# Editing a nanobody against a DUF2922 protein

The target was a DUF2922 domain-containing protein from Peptoniphilaceae. Its site comprised a strand, a helix and the adjoining loops.

Target sequence: MDKKYLNLTFVDEGQKQATLRVNTPKDGLDGNTAKAGAQAIVASGIFRAKGKFVAAQKAELVTVTSDTLFTVNE

Starting nanobody: QVQLQESGGGLVQAGESLRLSCAASGGVSRINLMGWFRQAPGKEREFVASINVRRGETYAMDFVKGRFTISRDNSKNTLYLQMNSLKPEDTAVYYCAAFVLLSDRGEPEVDLYWGQGTQVTVSS

Here is the predicted structure of the unmutated complex.
């Protein structure tokens, strides 16, 4: 079972980096929707660390895979 | 879980207006930001406009500024996009989105919910 989330790294007005984890609980996350979401986050100014986010620096799509090795009381 | 349902799309002539709606349900008190996005065939999804749910502050991208207005009816938990002076370039599937900030003592986290989309087609 694969889980995906996005790590967005932003630069604030003080030149400091901050990372925001973005999940899409119902739908899968892809690069297209991640880019759009990052754009909205910067433009809206809703998120901030020490200062307001002014640019998106990096986006990483993280995939987590798990294999069930055993289950008790199957 | 936040559920989003768009409506109001359709076929219109260039220069006409259209109003999109997005009804939100399921945990709506947790929503911090709502916005409209669009995706034309063969192109990336792009941000159009947003509204801060608590503060009411709005933002619209320059390519729609003056033509599109985002608003929200808090009593109905419904987001609107008034689209005026439509151009063929505005043809796209329009998506409603909601951002839920997950407060914790660690790394900041947000849940991003998408609607199913509504088609807007602007003919010349």
């Amino acid at each position: 079972m694969d889980k995906k989330y996005l790590n967005l790294t932003f630069v604030d007005e003080g030149q400091k980096q901050a990372t925001l984890r973005v999940n899409t609980p119902k739908d899968g996350l892809d690069g297209n929707t991640a880019k759009a979401g990052a754009q909205a986050i910067v433009a809206s100014g809703i998120f901030r660390a020490k200062g307001k986010f002014v640019a998106a620096q990096k986006a990483e799509l993280v995939t987590v895979t798990s294999d069930t090795l055993f289950t008790v009381n199957e | 879980q936040v559920q989003l349902q768009e409506s109001g799309g359709g076929l219109v002539q260039a220069g006409e207006s259209l109003r999109l709606s997005c009804a939100a349900s399921g945990g709506v008190s947790r929503i911090n930001l709502m916005g409209w996005f669009r995706q034309a065939p063969g192109k990336e999804r792009e941000f159009v406009a947003s509204i801060n749910v608590r503060r009411g502050e709005t933002y619209a991208m320059d390519f729609v500024k003056g033509r599109f207005t985002i608003s929200r009816d808090n009593s109905k938990n419904t987001l609107y996009l008034q689209m005026n002076s439509l151009k063929p370039e505005d043809t796209a599937v329009y998506y409603c989105a909601a951002f839920v900030l997950l407060s914790d003592r660690g790394e900041p986290e947000v849940d991003l919910y998408w609607g199913q989309g509504t088609q807007v087609t602007v003919s010349s």

All structures and effects on binding described here were computed, not measured in a laboratory. Numbering runs sequentially along each chain, without an antibody scheme, and residues are the nanobody's unless assigned to the target.

Initially, CDR3 residues Pro108, Val110 and Leu112 made backbone hydrogen bonds with the target's strand, while framework residues and Phe99 covered its helix. Each mutant was made from, and compared with, the best design so far, called the working design.

## The CDR1 and CDR3 side chains

The first mutant combined valine 28 to threonine, arginine 30 to serine, valine 100 to alanine and leucine 101 to isoleucine, and was predicted to bind neither tighter nor looser. Only position 101 touched the target steadily, and both isomers rested against target Phe47. The edits were dropped.

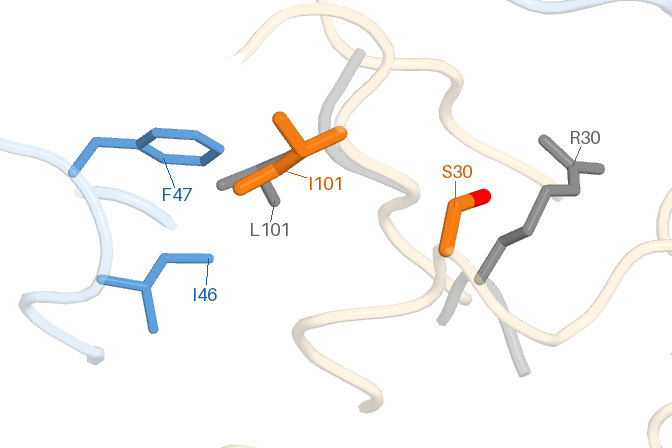
Leucine 101 to isoleucine and arginine 30 to serine, old side chains gray and new orange, with target Ile46 and Phe47 blue. Only one of the repeated predictions is pictured each time, with dashes for its possible hydrogen bonds; some don't hold up in repeat predictions, and the text doesn't count them.

The mutant with leucine 33 to phenylalanine and tyrosine 113 to tryptophan was expected to keep the working design's affinity. In CDR1, Phe33 added target Ala40 and Phe47 to leucine's contacts, while Trp113 kept target Pro25 but lost target Lys26. Neither edit was retained.

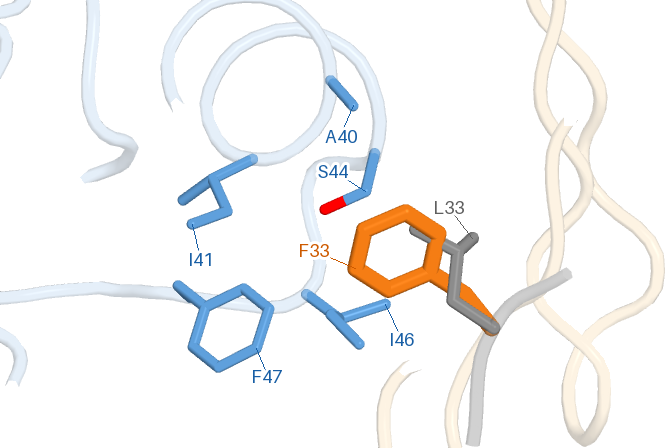
Leucine 33 to phenylalanine, with target Ala40, Ser44, Ile46 and Phe47.

## CDR3 along the target's strand

For aspartate 111 to serine with leucine 112 to asparagine, the modelled consequence for complex formation was a loss. Asp111 had hydrogen-bonded to target Asn23, and Leu112 had lain against target Val22 and Thr24. The mutant could not be placed reliably, so the cost of removing nonpolar packing remained an inference.

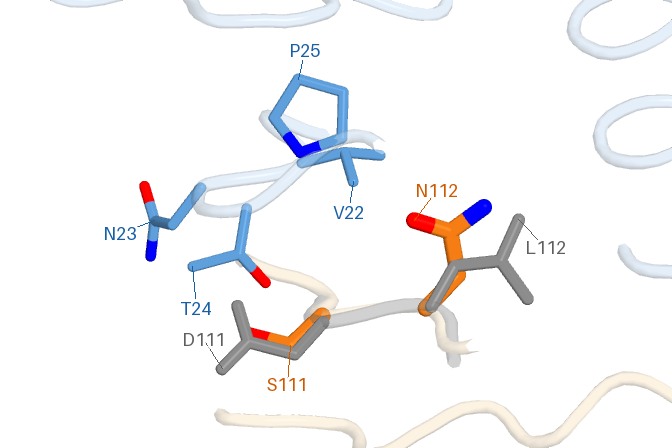
Leucine 112 to asparagine and aspartate 111 to serine, with target Val22 through Pro25.

The predicted outcome for asparagine 32 to tryptophan, serine 50 to leucine, glutamate 109 to tryptophan and valine 110 to asparagine was a loss. No dependable complex emerged. The edits removed Glu109's salt bridge to target Arg21 and put a polar amide where Val110 had met target Leu20 and Val22, and either may have mattered.

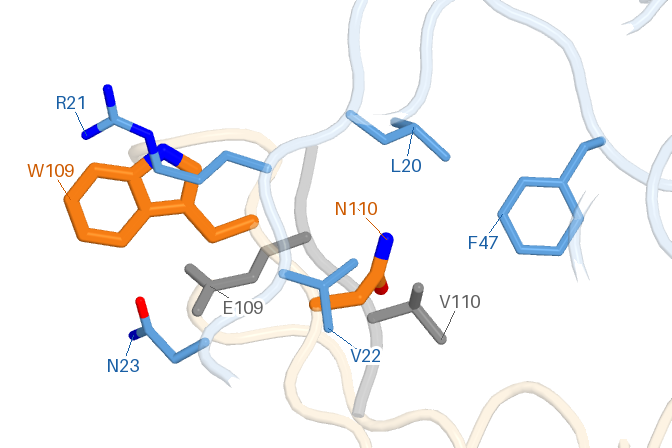
Valine 110 to asparagine and glutamate 109 to tryptophan, with target Leu20 through Asn23.

Leucine 112 to phenylalanine alone left predicted binding about as tight as before. The ring reached the target's Leu8, Gly37 and Ile41, but positions 111 and 112 lost their hydrogen bonds to target Asn23. The changes apparently cancelled, and leucine stayed.

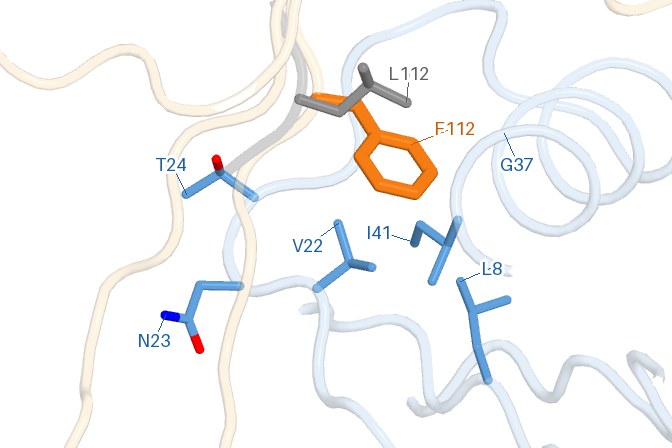
Leucine 112 to phenylalanine, with target Leu8, Val22, Gly37 and Ile41.

The mutant carrying arginine 105 to glycine and glutamate 109 to glutamine was expected to match the working design's affinity. Position 105 made no lasting contact. Gln109 gave up the salt bridge but still lay against target Arg21 and bonded to target Asn23, suggesting that the charge was dispensable. The working design stood.

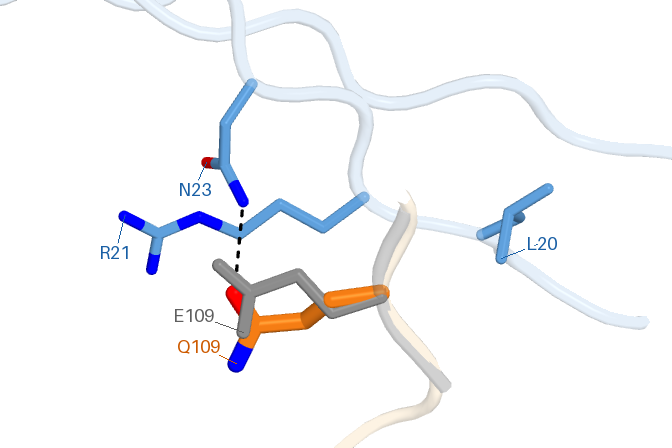
Glutamate 109 to glutamine, with target Arg21 and Asn23.

Serine 50 to aspartate, leucine 101 to aspartate, aspartate 111 to asparagine and leucine 112 to tyrosine together impaired modelled complex formation. The mutant's position was uncertain. Leu101 had touched target Phe47 and Ser50 had grazed target Ser44, so burying the new carboxylates may have been costly.

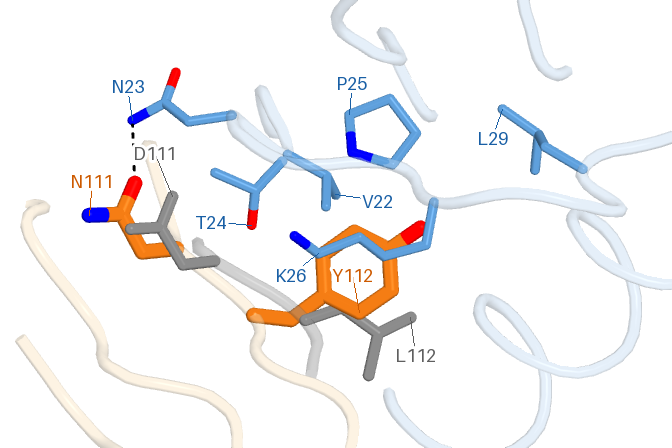
Leucine 112 to tyrosine and aspartate 111 to asparagine, with target Val22 through Lys26.

For asparagine 52 to tyrosine, tyrosine 59 to histidine, valine 110 to lysine and leucine 112 to valine, the computed outcome was a large loss. No trustworthy arrangement was found. Lysine plausibly suited the target's nonpolar Leu20 and Val22 poorly, although other contacts were also at stake, including Tyr59's with target Ala43.

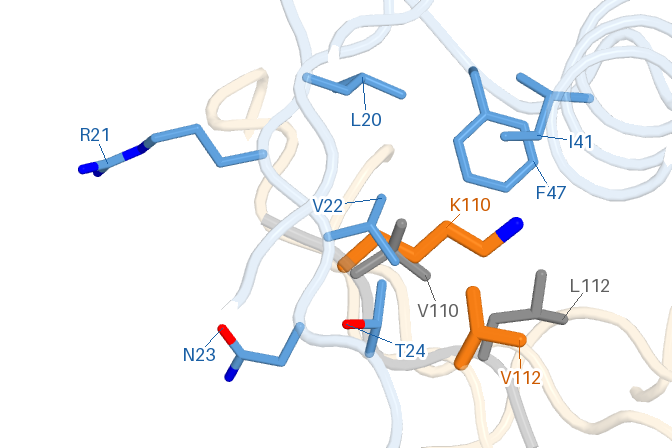
Valine 110 to lysine and leucine 112 to valine, with target Leu20, Val22 and Ile41.

Leucine 33 to glutamate, leucine 101 to phenylalanine, glutamate 109 to arginine and tyrosine 113 to threonine were predicted to make a looser binder. Its geometry was unresolved. Arg109 may have repelled target Arg21, glutamate's former partner, and Glu33 brought charge where leucine had covered target Ile46.

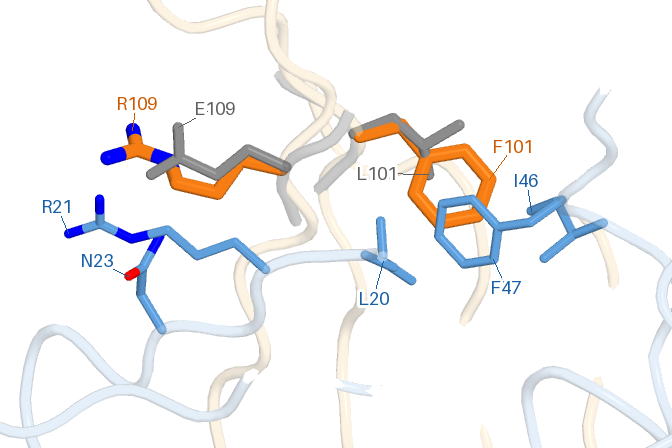
Glutamate 109 to arginine and leucine 101 to phenylalanine, overlaid on the working design's pose, with target Arg21 and Phe47.

The mutant pairing valine 110 to lysine with leucine 112 to asparagine was expected to lose much affinity. It had no reliable placement. Both original side chains had covered target Val22, so making both polar probably undermined the strand pairing. The starting sequence remained the working design.

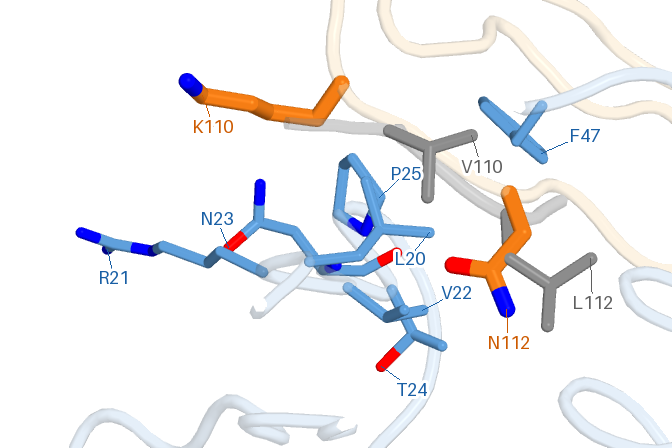
Valine 110 to lysine and leucine 112 to asparagine, overlaid on the working design's pose, with target Leu20 through Pro25.

## Both arms of CDR3

For leucine 101 to serine with glutamate 109 to aspartate, the modelled consequence was a gain in binding. The contacts did not explain it: Ser101 only brushed target Phe47, and Asp109 touched target Arg21 but, in this model, lacked glutamate's salt bridge and its hydrogen bond to target Asn23. Both edits entered the working design.

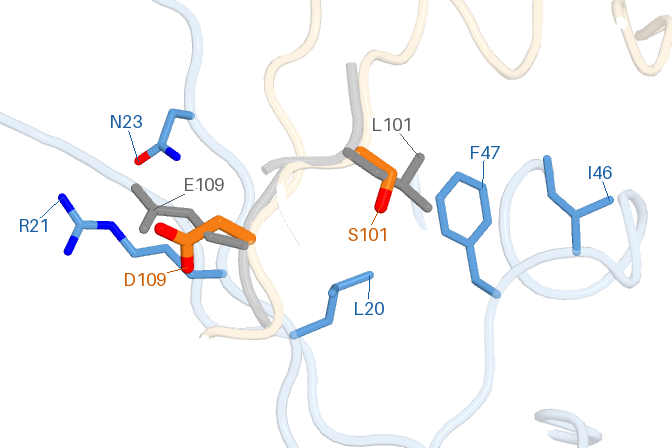
Glutamate 109 to aspartate and leucine 101 to serine, with target Arg21, Asn23 and Phe47.

The predicted outcome for serine 101 to isoleucine was a loss. The larger side chain settled against target Ile46 and Phe47, and contacts appeared elsewhere too, leaving the result unexplained. More contact did not guarantee improvement, and serine stayed.

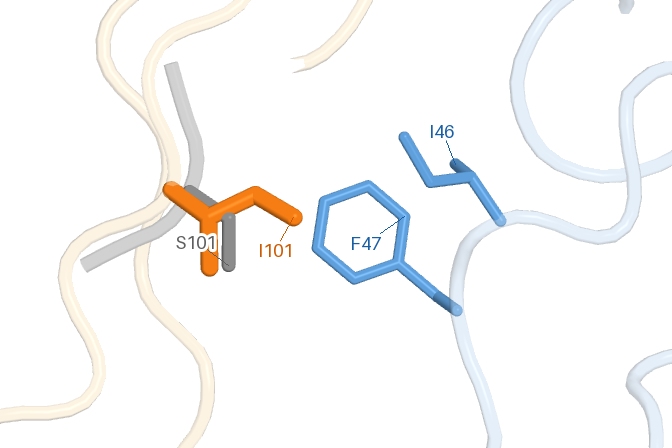
Serine 101 to isoleucine, with target Ile46 and Phe47.

Leucine 112 to tyrosine with tyrosine 113 to glutamate made a far looser binder in the prediction. No credible complex was obtained, and both edits were discarded. Since phenylalanine had been tolerated at 112, tyrosine's hydroxyl may have fitted poorly near target Val22, or Tyr113's packing against target Pro25 may have been missed.

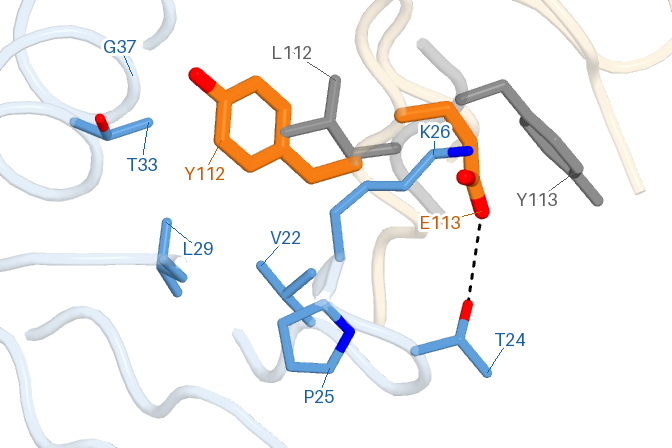
Leucine 112 to tyrosine and tyrosine 113 to glutamate, with target Val22, Thr24 and Pro25.

The leucine 102 to lysine mutant was expected to lose affinity. Neither residue touched the target consistently. Elsewhere, framework Phe47 left target Ala36, while Glu44 regained a salt bridge to target Lys35. These shifts offered no clear cause, and leucine was kept.

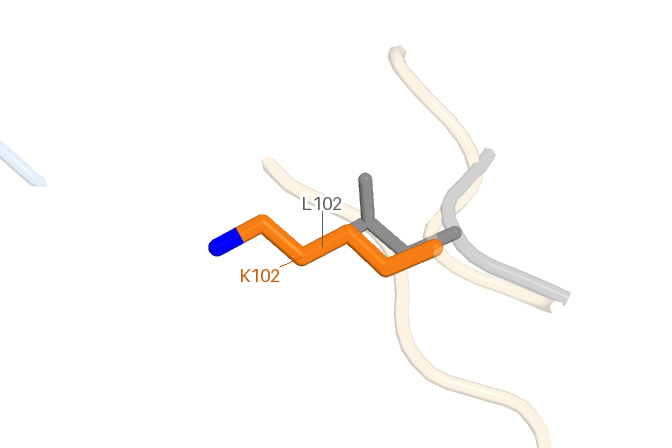
Leucine 102 to lysine, with no target residue near enough to draw.

## Where the target's strand, helix and loop meet

Asparagine 52 to valine, serine 101 to isoleucine, valine 110 to isoleucine and tyrosine 113 to methionine together improved modelled complex formation. In CDR2, Val52 packed against target Ile46, which asparagine had only skimmed. Ile110 kept valine's contacts and added target Val22 and a hydrogen bond to target Asn23. Ile101 met target Phe47, and Met113 preserved contact with target Pro25. Fuller nonpolar packing was a plausible cause, but no single edit could be credited, especially as Ile101 alone had been unfavorable. All four were carried forward.

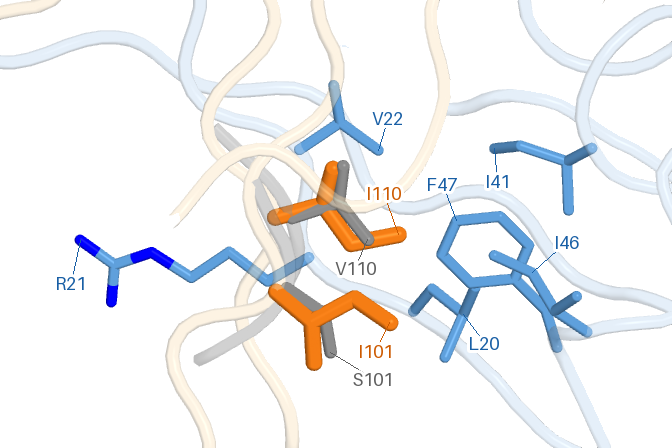
Valine 110 to isoleucine and serine 101 to isoleucine, with target Leu20, Val22 and Phe47.

The computed binding outcome for phenylalanine 99 to tyrosine was a gain. This CDR3 ring still lay on target Ala40 and Ile41, and now also touched target Gly37 and hydrogen-bonded to its backbone. Glycine leaves a helix's backbone accessible, which probably gave the hydroxyl both room and a partner. The edit was kept.

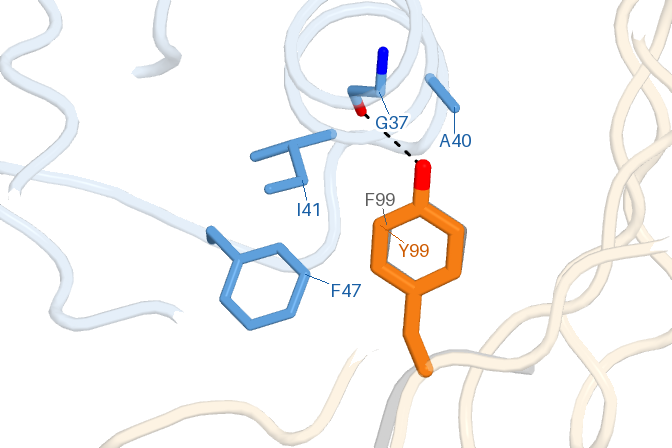
Phenylalanine 99 to tyrosine, with target Gly37, Ala40 and Ile41.

Serine 103 to tyrosine with aspartate 109 to glutamine was predicted to make a tighter binder. Asp109, by now salt-bridged to target Arg21, gave way to a longer, neutral amide that hydrogen-bonded to the target's Arg21 and Asn23. That reach may have helped, although Tyr103 could not be discounted despite making no stable contact. Both edits were adopted.

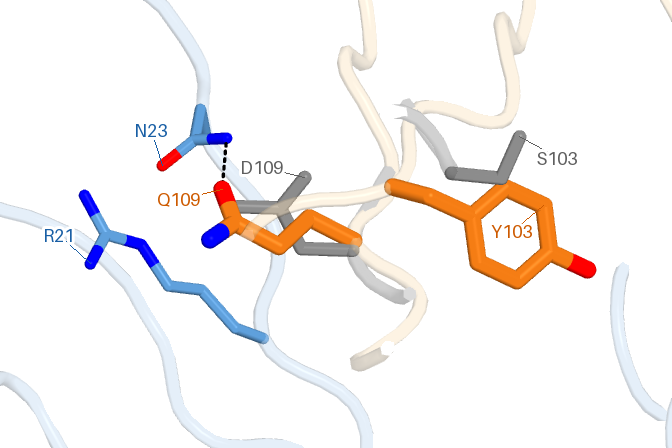
Aspartate 109 to glutamine and serine 103 to tyrosine, with target Arg21 and Asn23.

## The whole interface

This last mutant was the best overall, and was predicted to bind far better than the start. It carried Val52, Tyr99, Ile101, Tyr103, Gln109, Ile110 and Met113.

Final nanobody: QVQLQESGGGLVQAGESLRLSCAASGGVSRINLMGWFRQAPGKEREFVASIVVRRGETYAMDFVKGRFTISRDNSKNTLYLQMNSLKPEDTAVYYCAAYVILYDRGEPQIDLMWGQGTQVTVSS

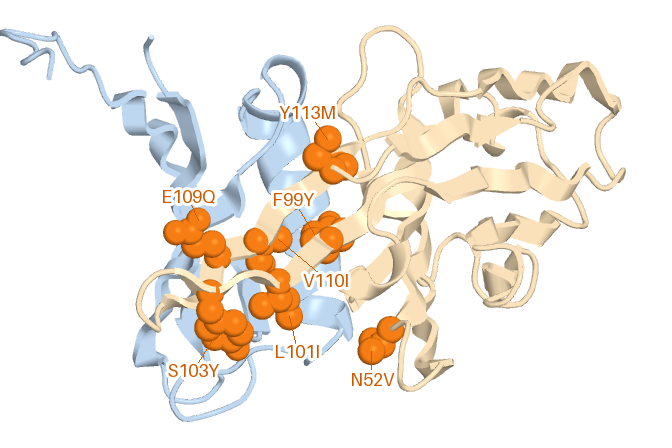
The final complex, target pale blue and nanobody pale orange, with side chains that differ from the start as orange spheres.

The predictions favored a CDR3 paired with the target's strand and supported by nonpolar side chains: valine or isoleucine at 110, and leucine or phenylalanine at 112. Position 109 accepted an acid or glutamine beside target Arg21 and needed no salt bridge. Over the helix, alongside framework Phe37 and Phe47, they favored tyrosine at 99, the only gain isolated to one edit. Leu33 and Val52 covered target Ile46, whereas position 101 showed no simple preference.

The choices to avoid were lysine at 102 and, less certainly because they were tested only in combinations, lysine or asparagine at 110, asparagine or tyrosine at 112, and arginine or tryptophan at 109.